The target was a bacterial HepT-like domain-containing protein.

Target sequence: MNLKDLCEEIAIEVELLESVIKEISLLRNDLTEREPTVREKTAAGAFLAQFYGGIENIMKRISLFHSVPMPTGDNWHADLFRRFCQPPYKTLPLLFDEQLAIDMAPFRKFRHVVYHGYGFELDWDRMKEGLAKNDDVFNRFKHKLNEYLNGLEK

Starting nanobody, numbered sequentially along the chain: QVQLQESGGGLVQAGGSLRLSCAASGRTFRIAMMGWFRQAPGKEREFVAAVKWFSDTTYNADSVKGRFTISRDNAKNTVSLQMNSLKPEDTAVYYCAASRNVLFPPGEFDYWGQGTQVTVSS

Predicted structure:
């Protein structure tokens, strides 16, 4: 994969993530003053999991560009995430500073729970916090991503 | 480095139509958005329209909504602005702009063209 393909594929994934963020915002507004139904909790869980899934797709594409093979074993999702934290793994960029890494961890947990079970059994208080923080976390991620992409043009 | 070249400006009667085009060249692979701004004499440069490079999402200023349509052709690295129902108030120098920033569109543009004059007569 060359630099042109990487930049285009990341831009497309960011656009898909913007759509997920929009749906999260609409759902958050619907739930401002009330408890969610089971269906609404399920939707919230799905959107929160999709949010992390999109960021994970970006990490996979960057790994491929740097010729870094996927982690192996039962914990490969967490291992992949850690490779973009301090200290960075091999030639991979630092995408998650200490605070952003802390703020991303709940979203990784949401994806795990949704994939292995019933998202409607997620703790609403934790989900509510995720829905509230999602925009800020995504903006901070995009800043790091943009710094990385700008550096590659050099 | 990205270079932007506008074309299609000119003189047109009120109520008429004009199509502006902008071609991007150079290291265009990072372009995430393209758009148009305009500046009338004695006024600040103002946003007209923009389009995301990898989706069909467009943005229009309220003053041109329903009259101007922005479109893109990724194969030719061009963006176009179809301007219909032109008014004397639309008289300005129109600038093509491009952004490589995935943050906060529209409004943050890295590259600018030289501008093309559009004059709308009564």
């Amino acid at each position: 994969m060359n630099l042109k393909d990487l930049c285009e594929e990341i831009a497309i994934e960011v656009e898909l993530l913007e759509s997920v963020i929009k749906e999260i915002s609409l759902l958050r507004n619907d739930l401002t003053e009330r408890e969610p139904t089971v269906r609404e909790k399920t939707a919230a869980g799905a959107f929160l999991a999709q949010f992390y899934g999109g960021i994970e797709n970006i990490m996979k594409r960057i790994s491929l560009f740097h010729s870094v093979p996927m982690p192996t074993g039962d914990n490969w999702h967490a291992d992949l995430f850690r490779r973009f934290c301090q200290p960075p793994y091999k030639t991979l960029p630092l995408l998650f500073d200490e605070q952003l890494a802390i703020d991303m961890a709940p979203f990784r947990k949401f994806r795990h729970v949704v994939y292995h079970g019933y998202g409607f059994e997620l703790d609403w208080d934790r989900m509510k916090e995720g829905l509230a923080k999602n925009d800020d976390v995504f903006n901070r991620f995009k800043h790091k991503l943009n710094e990385y992409l700008n550096g590659l043009e050099k | 480095q990205v270079q932007l070249q506008e074309s299609g400006g000119g003189l047109v009667q009120a109520g008429g139509s004009l199509r502006l085009s902008c071609a991007a060249s150079g290291r265009t692979f990072r372009i995430a958005m393209m758009g148009w701004f305009r500046q009338a004499p004695g006024k600040e440069r103002e946003f007209v329209a923009a389009v995301k490079w990898f989706s069909d999402t467009t943005y229009n200023a309220d003053s041109v909504k329903g009259r101007f349509t922005i479109s893109r052709d990724n194969a030719k690295n061009t963006v176009s602005l179809q301007m219909n129902s032109l008014k004397p108030e639309d008289t300005a120098v129109y600038y093509c702009a491009a952004s490589r920033n995935v943050l906060f569109p529209p409004g943050e543009f890295d590259y600018w063209g030289q501008g093309t004059q559009v004059t709308v007569s009564s």

All structures and all gains or losses in binding were computed, and none was checked by experiment.

The first candidate carried F29->K in the binder's CDR1, where the phenylalanine lay against target residues L3, K4, C7 and E153. It ranked worse than the starting design, which was kept. The mutant could not be placed reliably on the target. Lysine probably replaced the ring's nonpolar surface poorly, and it would have brought a positive charge near the target's K4.

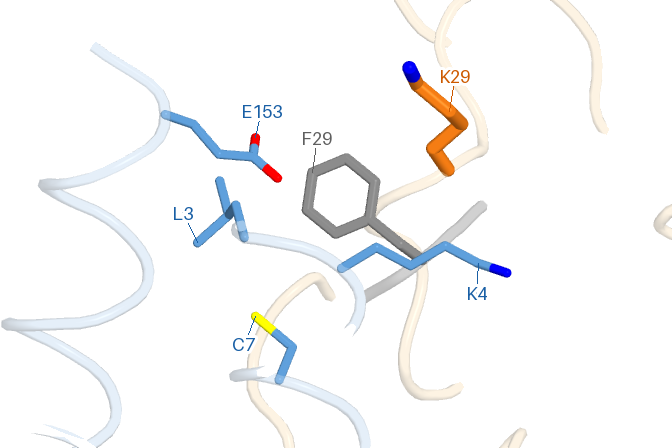
F29->K beside target L3, K4, C7 and E153, with the old side chain in gray, the new one in orange and target residues in blue. Dashes in these pictures mark polar contacts in a single prediction; only those that persist from model to model count as bonds in the text.

R30->K altered the neighboring arginine, which touched target C7 and L149, hydrogen-bonded to N146 and N150, and formed a salt bridge with E153. Predicted affinity fell, and the mutation was dropped. The binding position became uncertain, suggesting that positive charge alone was insufficient: arginine's flat guanidinium group can engage several partners in a way that lysine's amine cannot easily copy.

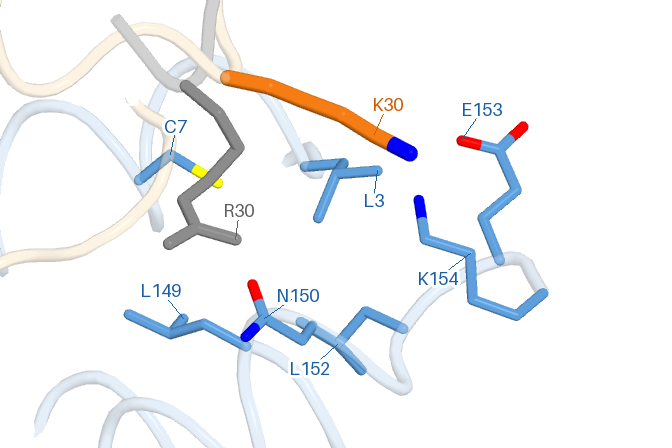
R30->K with nearby target residues, including C7, L149, N150 and E153.

The next candidate combined S55->A in CDR2 with N101->F in CDR3. S55 only grazed target E15, while N101 hydrogen-bonded to target N146. The pair came out behind the starting design in the prediction and was discarded. No dependable complex emerged. Both mutations removed polar groups, and phenylalanine could not have kept the side-chain bond to N146, but their effects were not separated.

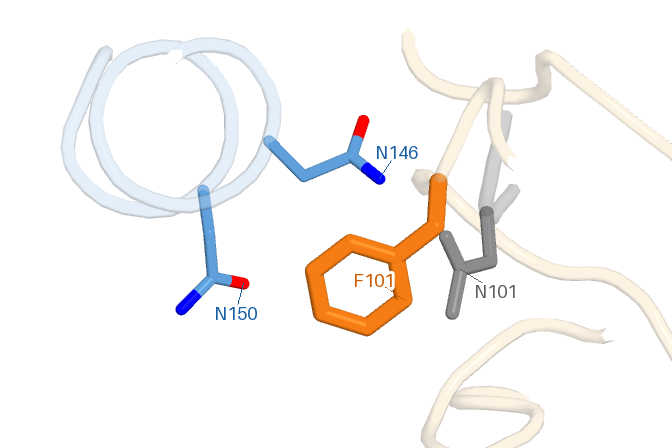
N101->F next to target N146 and N150.

F54->R and N101->S were then made together. The CDR2 phenylalanine rested on target E8, A11 and I12, and N101 had its hydrogen bond to target N146. The calculation favored this candidate, which became the best design so far. R54 touched only A11, and S101 kept the bond to N146. Elsewhere, binder V102 gained contact with target K142, and binder F29 lost contact with target E153. Arginine may have suited the acidic surroundings of target E8 and E15, although neither mutation could be credited alone.

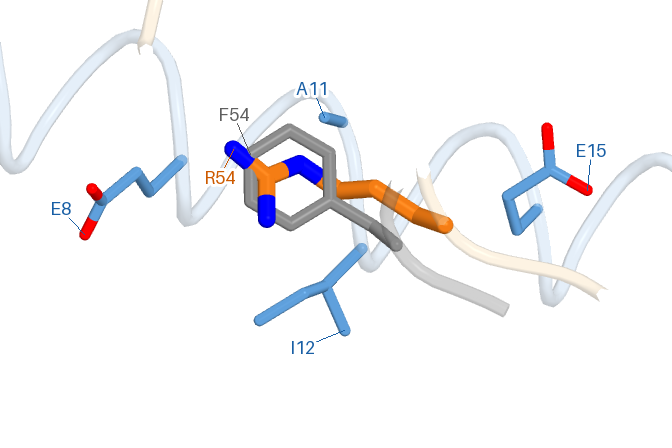
F54->R among target E8, A11, I12 and E15.

On that new background, R54->K exchanged the arginine lying against target A11 for the other strongly basic residue. The result was expected to be a weaker binder, so R54 stayed. Lysine kept the A11 contact and also reached target E15. The contacts therefore did not explain the decline, though charge was evidently not all that mattered here.

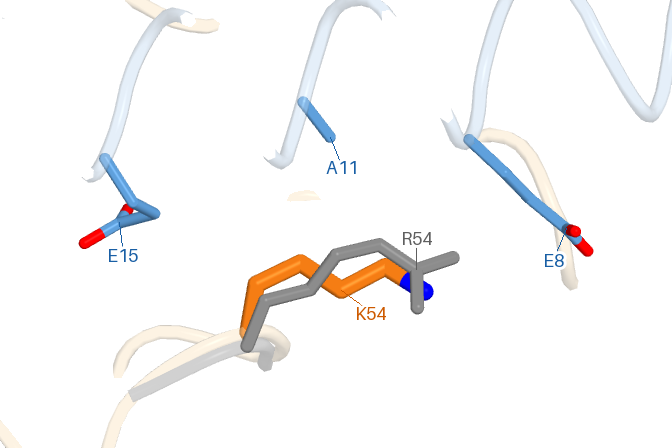
R54->K with target E8, A11 and E15.

R100->Y replaced a CDR3 arginine that formed a salt bridge with target E153. This candidate was disfavored by the calculation and set aside. Its placement on the target was unresolved. Loss of the ion pair may have contributed, but so may the difficulty of fitting a rigid aromatic ring there, so the result did not establish a need for positive charge.

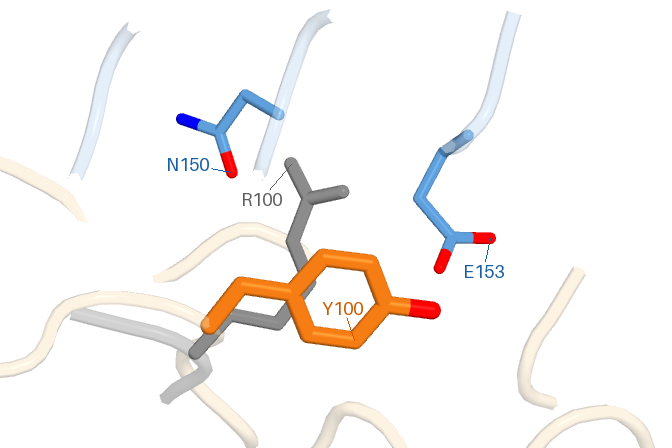
R100->Y near target N150 and E153.

S55->N was paired with L103->K. In the best design so far, S55 hydrogen-bonded to target E15, and L103 in CDR3 leaned on target K142. Predicted affinity fell sharply, and neither mutation was retained. There was no trustworthy model of the complex. A lysine beside K142 could have been repelled, and asparagine might have disturbed the bond to E15; either or both could have been responsible.

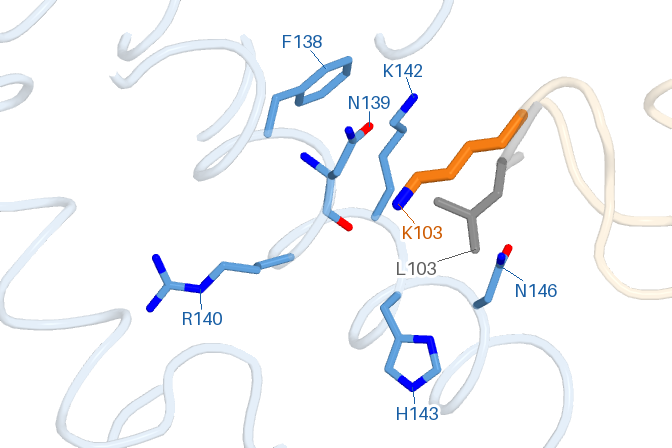
L103->K, overlaid on the earlier design's pose, with target residues including N139, K142, H143 and N146.

L103->I changed only the branching of the side chain that lay against target K142. The candidate ranked better and was carried forward. Isoleucine retained that contact and also touched target H143. Its branch near the backbone plausibly fitted this part of the helix more closely, where the methylene groups of K142 offered a nonpolar surface despite the charged tip.

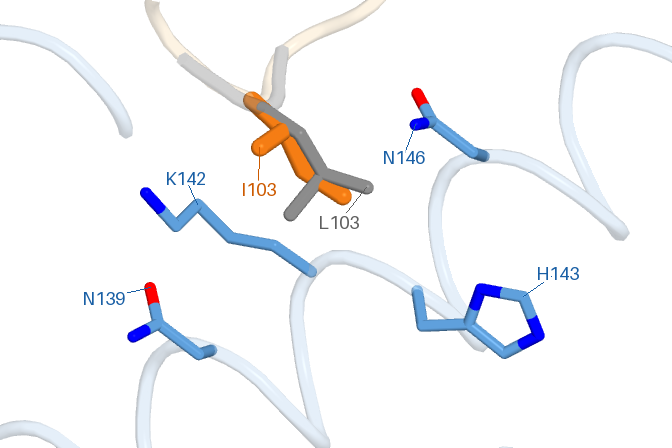
L103->I alongside target N139, K142, H143 and N146.

Another candidate joined R30->S to the reversal I103->L. R30 contacted target C7 and L149 and bonded to N150 and E153, while I103 touched target K142 and H143. It came out far behind in the prediction, leaving the best design so far unchanged. No binding orientation could be assigned with confidence. Because leucine had earlier been compatible with a defined complex, shortening R30 was the likelier main cause, although R30->S was not tested alone.

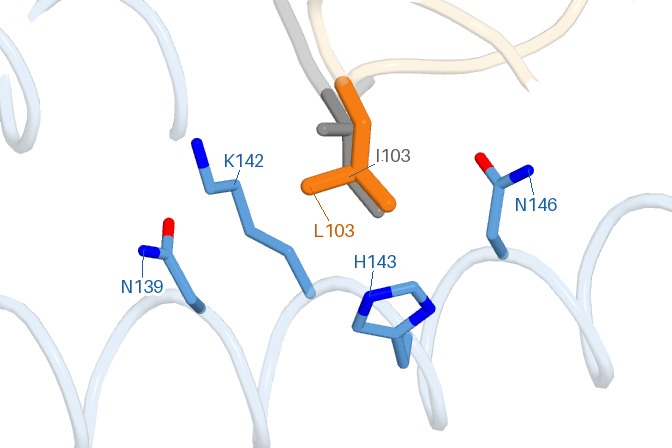
I103->L facing target N139, K142, H143 and N146.

V102->F enlarged a CDR3 residue that touched target K142 and hydrogen-bonded through its backbone to target N146. Predicted affinity rose, making this the best design so far. The backbone bond survived, and F102 contacted target I10, A11 and V14 on one helix and K142, L145, N146 and L149 on another. The ring appeared to fill a largely hydrophobic groove that valine was too short to occupy. Binder K52 also gained a salt bridge with target E18, and binder S55 settled against target E15 with a hydrogen bond.

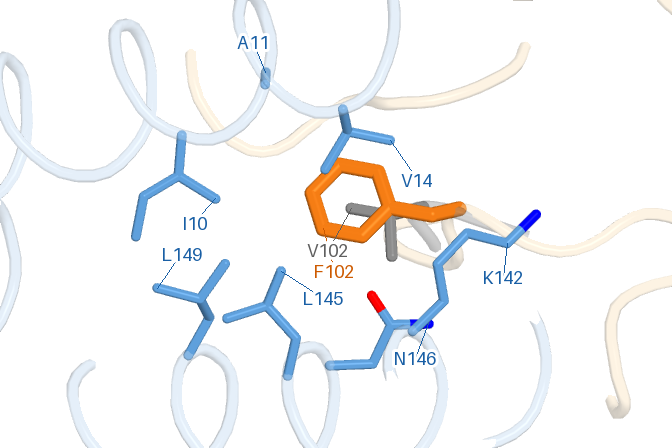
V102->F amid target I10, A11, V14, K142, L145, N146 and L149.

R30->G removed the CDR1 side chain that lay along target C7 and L149, hydrogen-bonded to N150 and paired with E153. The calculation strongly disfavored it, and arginine was retained. Glycine made only a glancing contact with E153. The simultaneous loss of packing and polar bonds was the probable cause, perhaps compounded by a more flexible loop.

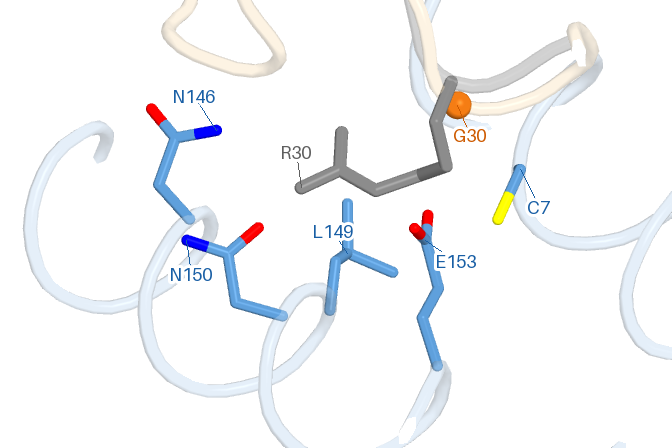
R30->G with target C7, N146, L149, N150 and E153.

K52->R and R100->T were introduced together. K52 in CDR2 formed a salt bridge with target E18 but sat near the like-charged target K142; R100 touched target N150 and paired with E153. The candidate came out ahead in the prediction, and both mutations were adopted. R52 bridged to both E15 and E18 of the target, whereas T100 merely brushed N146 and N150. Binder F102 added a backbone hydrogen bond to K142, and binder F104 came to rest on E18. The extra salt bridge may have helped, but the mutations were not tested separately. In this combination, the salt bridge from position 100 was dispensable.

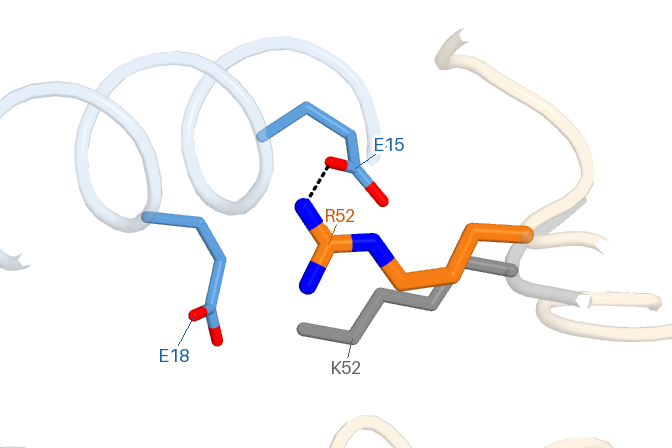
K52->R beside target E15 and E18.

R54->E reversed the charge of the CDR2 residue that contacted target A11. This candidate was expected to be a much weaker binder and was not kept. The model gave no reliable arrangement of the two proteins. Repulsion from target E8 and E15 was a reasonable explanation, since nearby charges can matter even to a residue that makes no salt bridge.

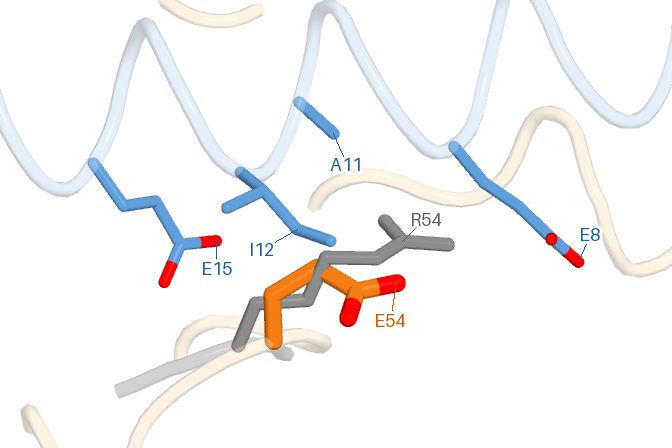
R54->E near target E8, A11, I12 and E15.

F29->D and F102->L replaced two aromatic residues at once. F29 covered target L3, K4, C7 and E8, and F102 occupied the groove between the helices, with backbone bonds to target K142 and N146. The candidate ranked far worse, so both phenylalanines remained. Its bound position was poorly defined. Aspartate would have put a negative charge near E8, and leucine probably filled less of the groove, but the share due to each was unknown.

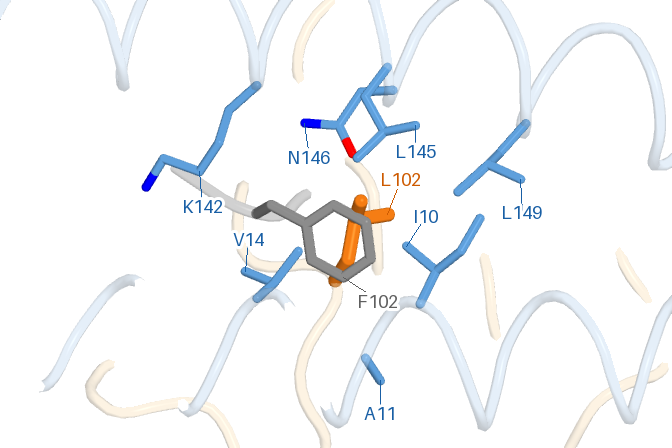
F102->L surrounded by target I10, A11, V14, K142, L145, N146 and L149.

F104->Y added a hydroxyl to the CDR3 ring that rested on target E18. Predicted affinity fell, and the mutation was rejected. Tyrosine held no persistent contact with the target. Binder F102 also lost its backbone bond to target K142, and binder R52 lay close to that same positive residue. The hydroxyl may thus have shifted the loop and disturbed its neighbors.

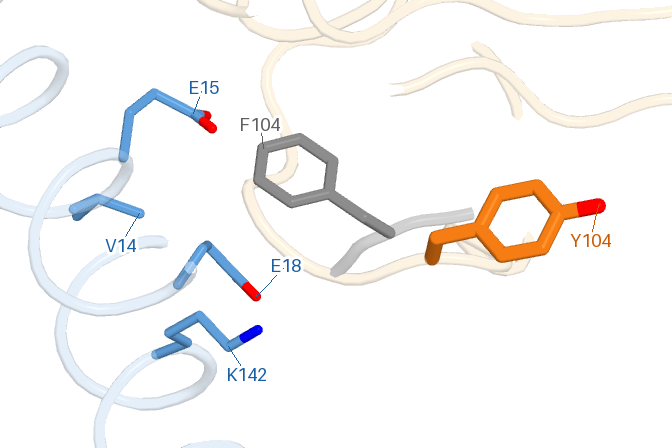
F104->Y with target V14, E15, E18 and K142.

I103->V and F104->L reduced the size of adjacent CDR3 residues, which touched target K142 and E18, respectively. The pair ranked worse than the best design so far and was not carried forward. V103 contacted target K142 and H143, and binder R52 gained packing against target E15, but L104 had no lasting contact. Loss of the ring's contact with E18 would fit the tyrosine result, although a cost from valine could not be excluded.

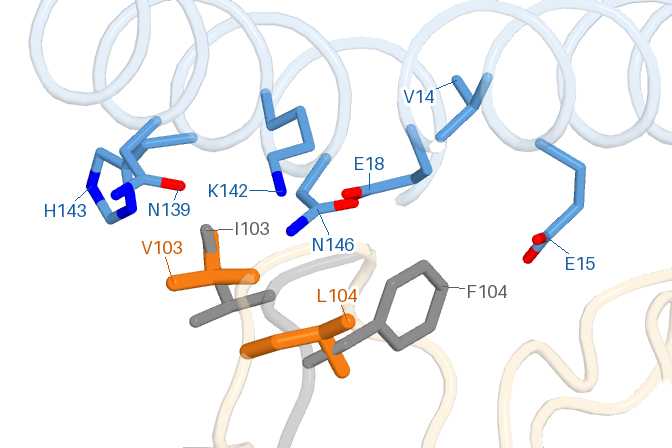
I103->V and F104->L with target residues including E15, E18, K142 and H143.

F29->W placed a larger aromatic group where phenylalanine lay over target L3, K4, C7 and E8. Predicted affinity was essentially unchanged, and F29 was kept. Tryptophan touched the same residues, suggesting that this patch accepted either ring but offered little to the additional surface.

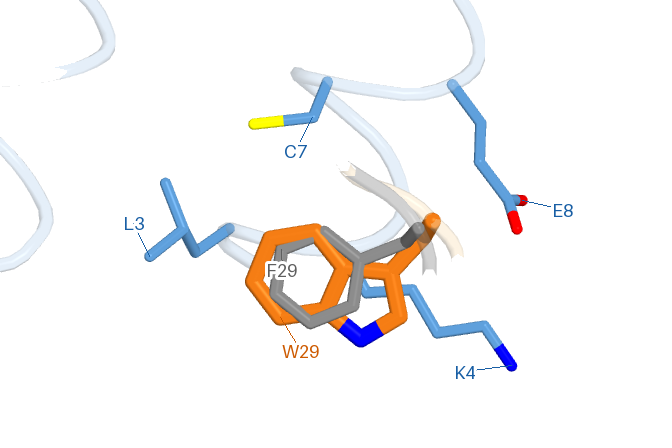
F29->W against target L3, K4, C7 and E8.

The best design overall carried K52->R, F54->R, R100->T, N101->S, V102->F and L103->I. It ranked far better than the starting nanobody, and its interface was predicted with confidence.

Final sequence: QVQLQESGGGLVQAGGSLRLSCAASGRTFRIAMMGWFRQAPGKEREFVAAVRWRSDTTYNADSVKGRFTISRDNAKNTVSLQMNSLKPEDTAVYYCAASTSFIFPPGEFDYWGQGTQVTVSS

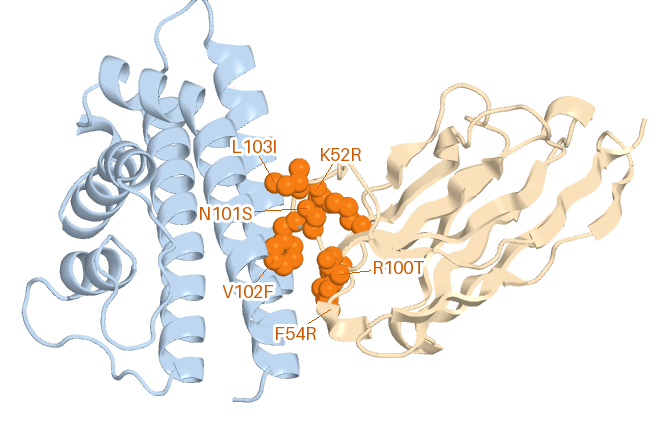
The whole final complex, with the target in pale blue, the binder in pale orange and the side chains that differ from the start as orange spheres.

Taken together, the predictions favored a binder that spanned two target helices with nonpolar side chains and met the surrounding glutamates with arginines. In CDR3, phenylalanine at 102 was preferred to valine in the groove lined by target I10, A11, V14, L145 and L149, while its backbone bonded to K142 and N146. Isoleucine was preferred to leucine at binder position 103, against target K142, and phenylalanine to tyrosine at 104, against target E18. A small polar residue at 101 maintained the hydrogen bond to target N146, and threonine was acceptable at 100 alongside R52.

In CDR1, the calculations favored an aromatic residue at 29, either phenylalanine or tryptophan, and specifically arginine at 30, which combined packing with bonds to target N150 and E153. Binder R27 also paired with E153 but was never varied. In CDR2, the favored set was R52, R54 and S55, facing the acidic stretch formed by target E8, E15 and E18, although R52 was only introduced together with another mutation.

The single mutations to avoid, according to the predictions, were lysine at 29, 30 or 54, tyrosine at 100 or 104, and especially glycine at 30 or glutamate at 54. Paired mutations that stripped the rings from 29 and 102, or that included serine at 30 or lysine at 103, were also strongly disfavored. Preserving charge or hydrophobicity was not enough at several positions, because the predicted preference also depended on the shape of the side chain.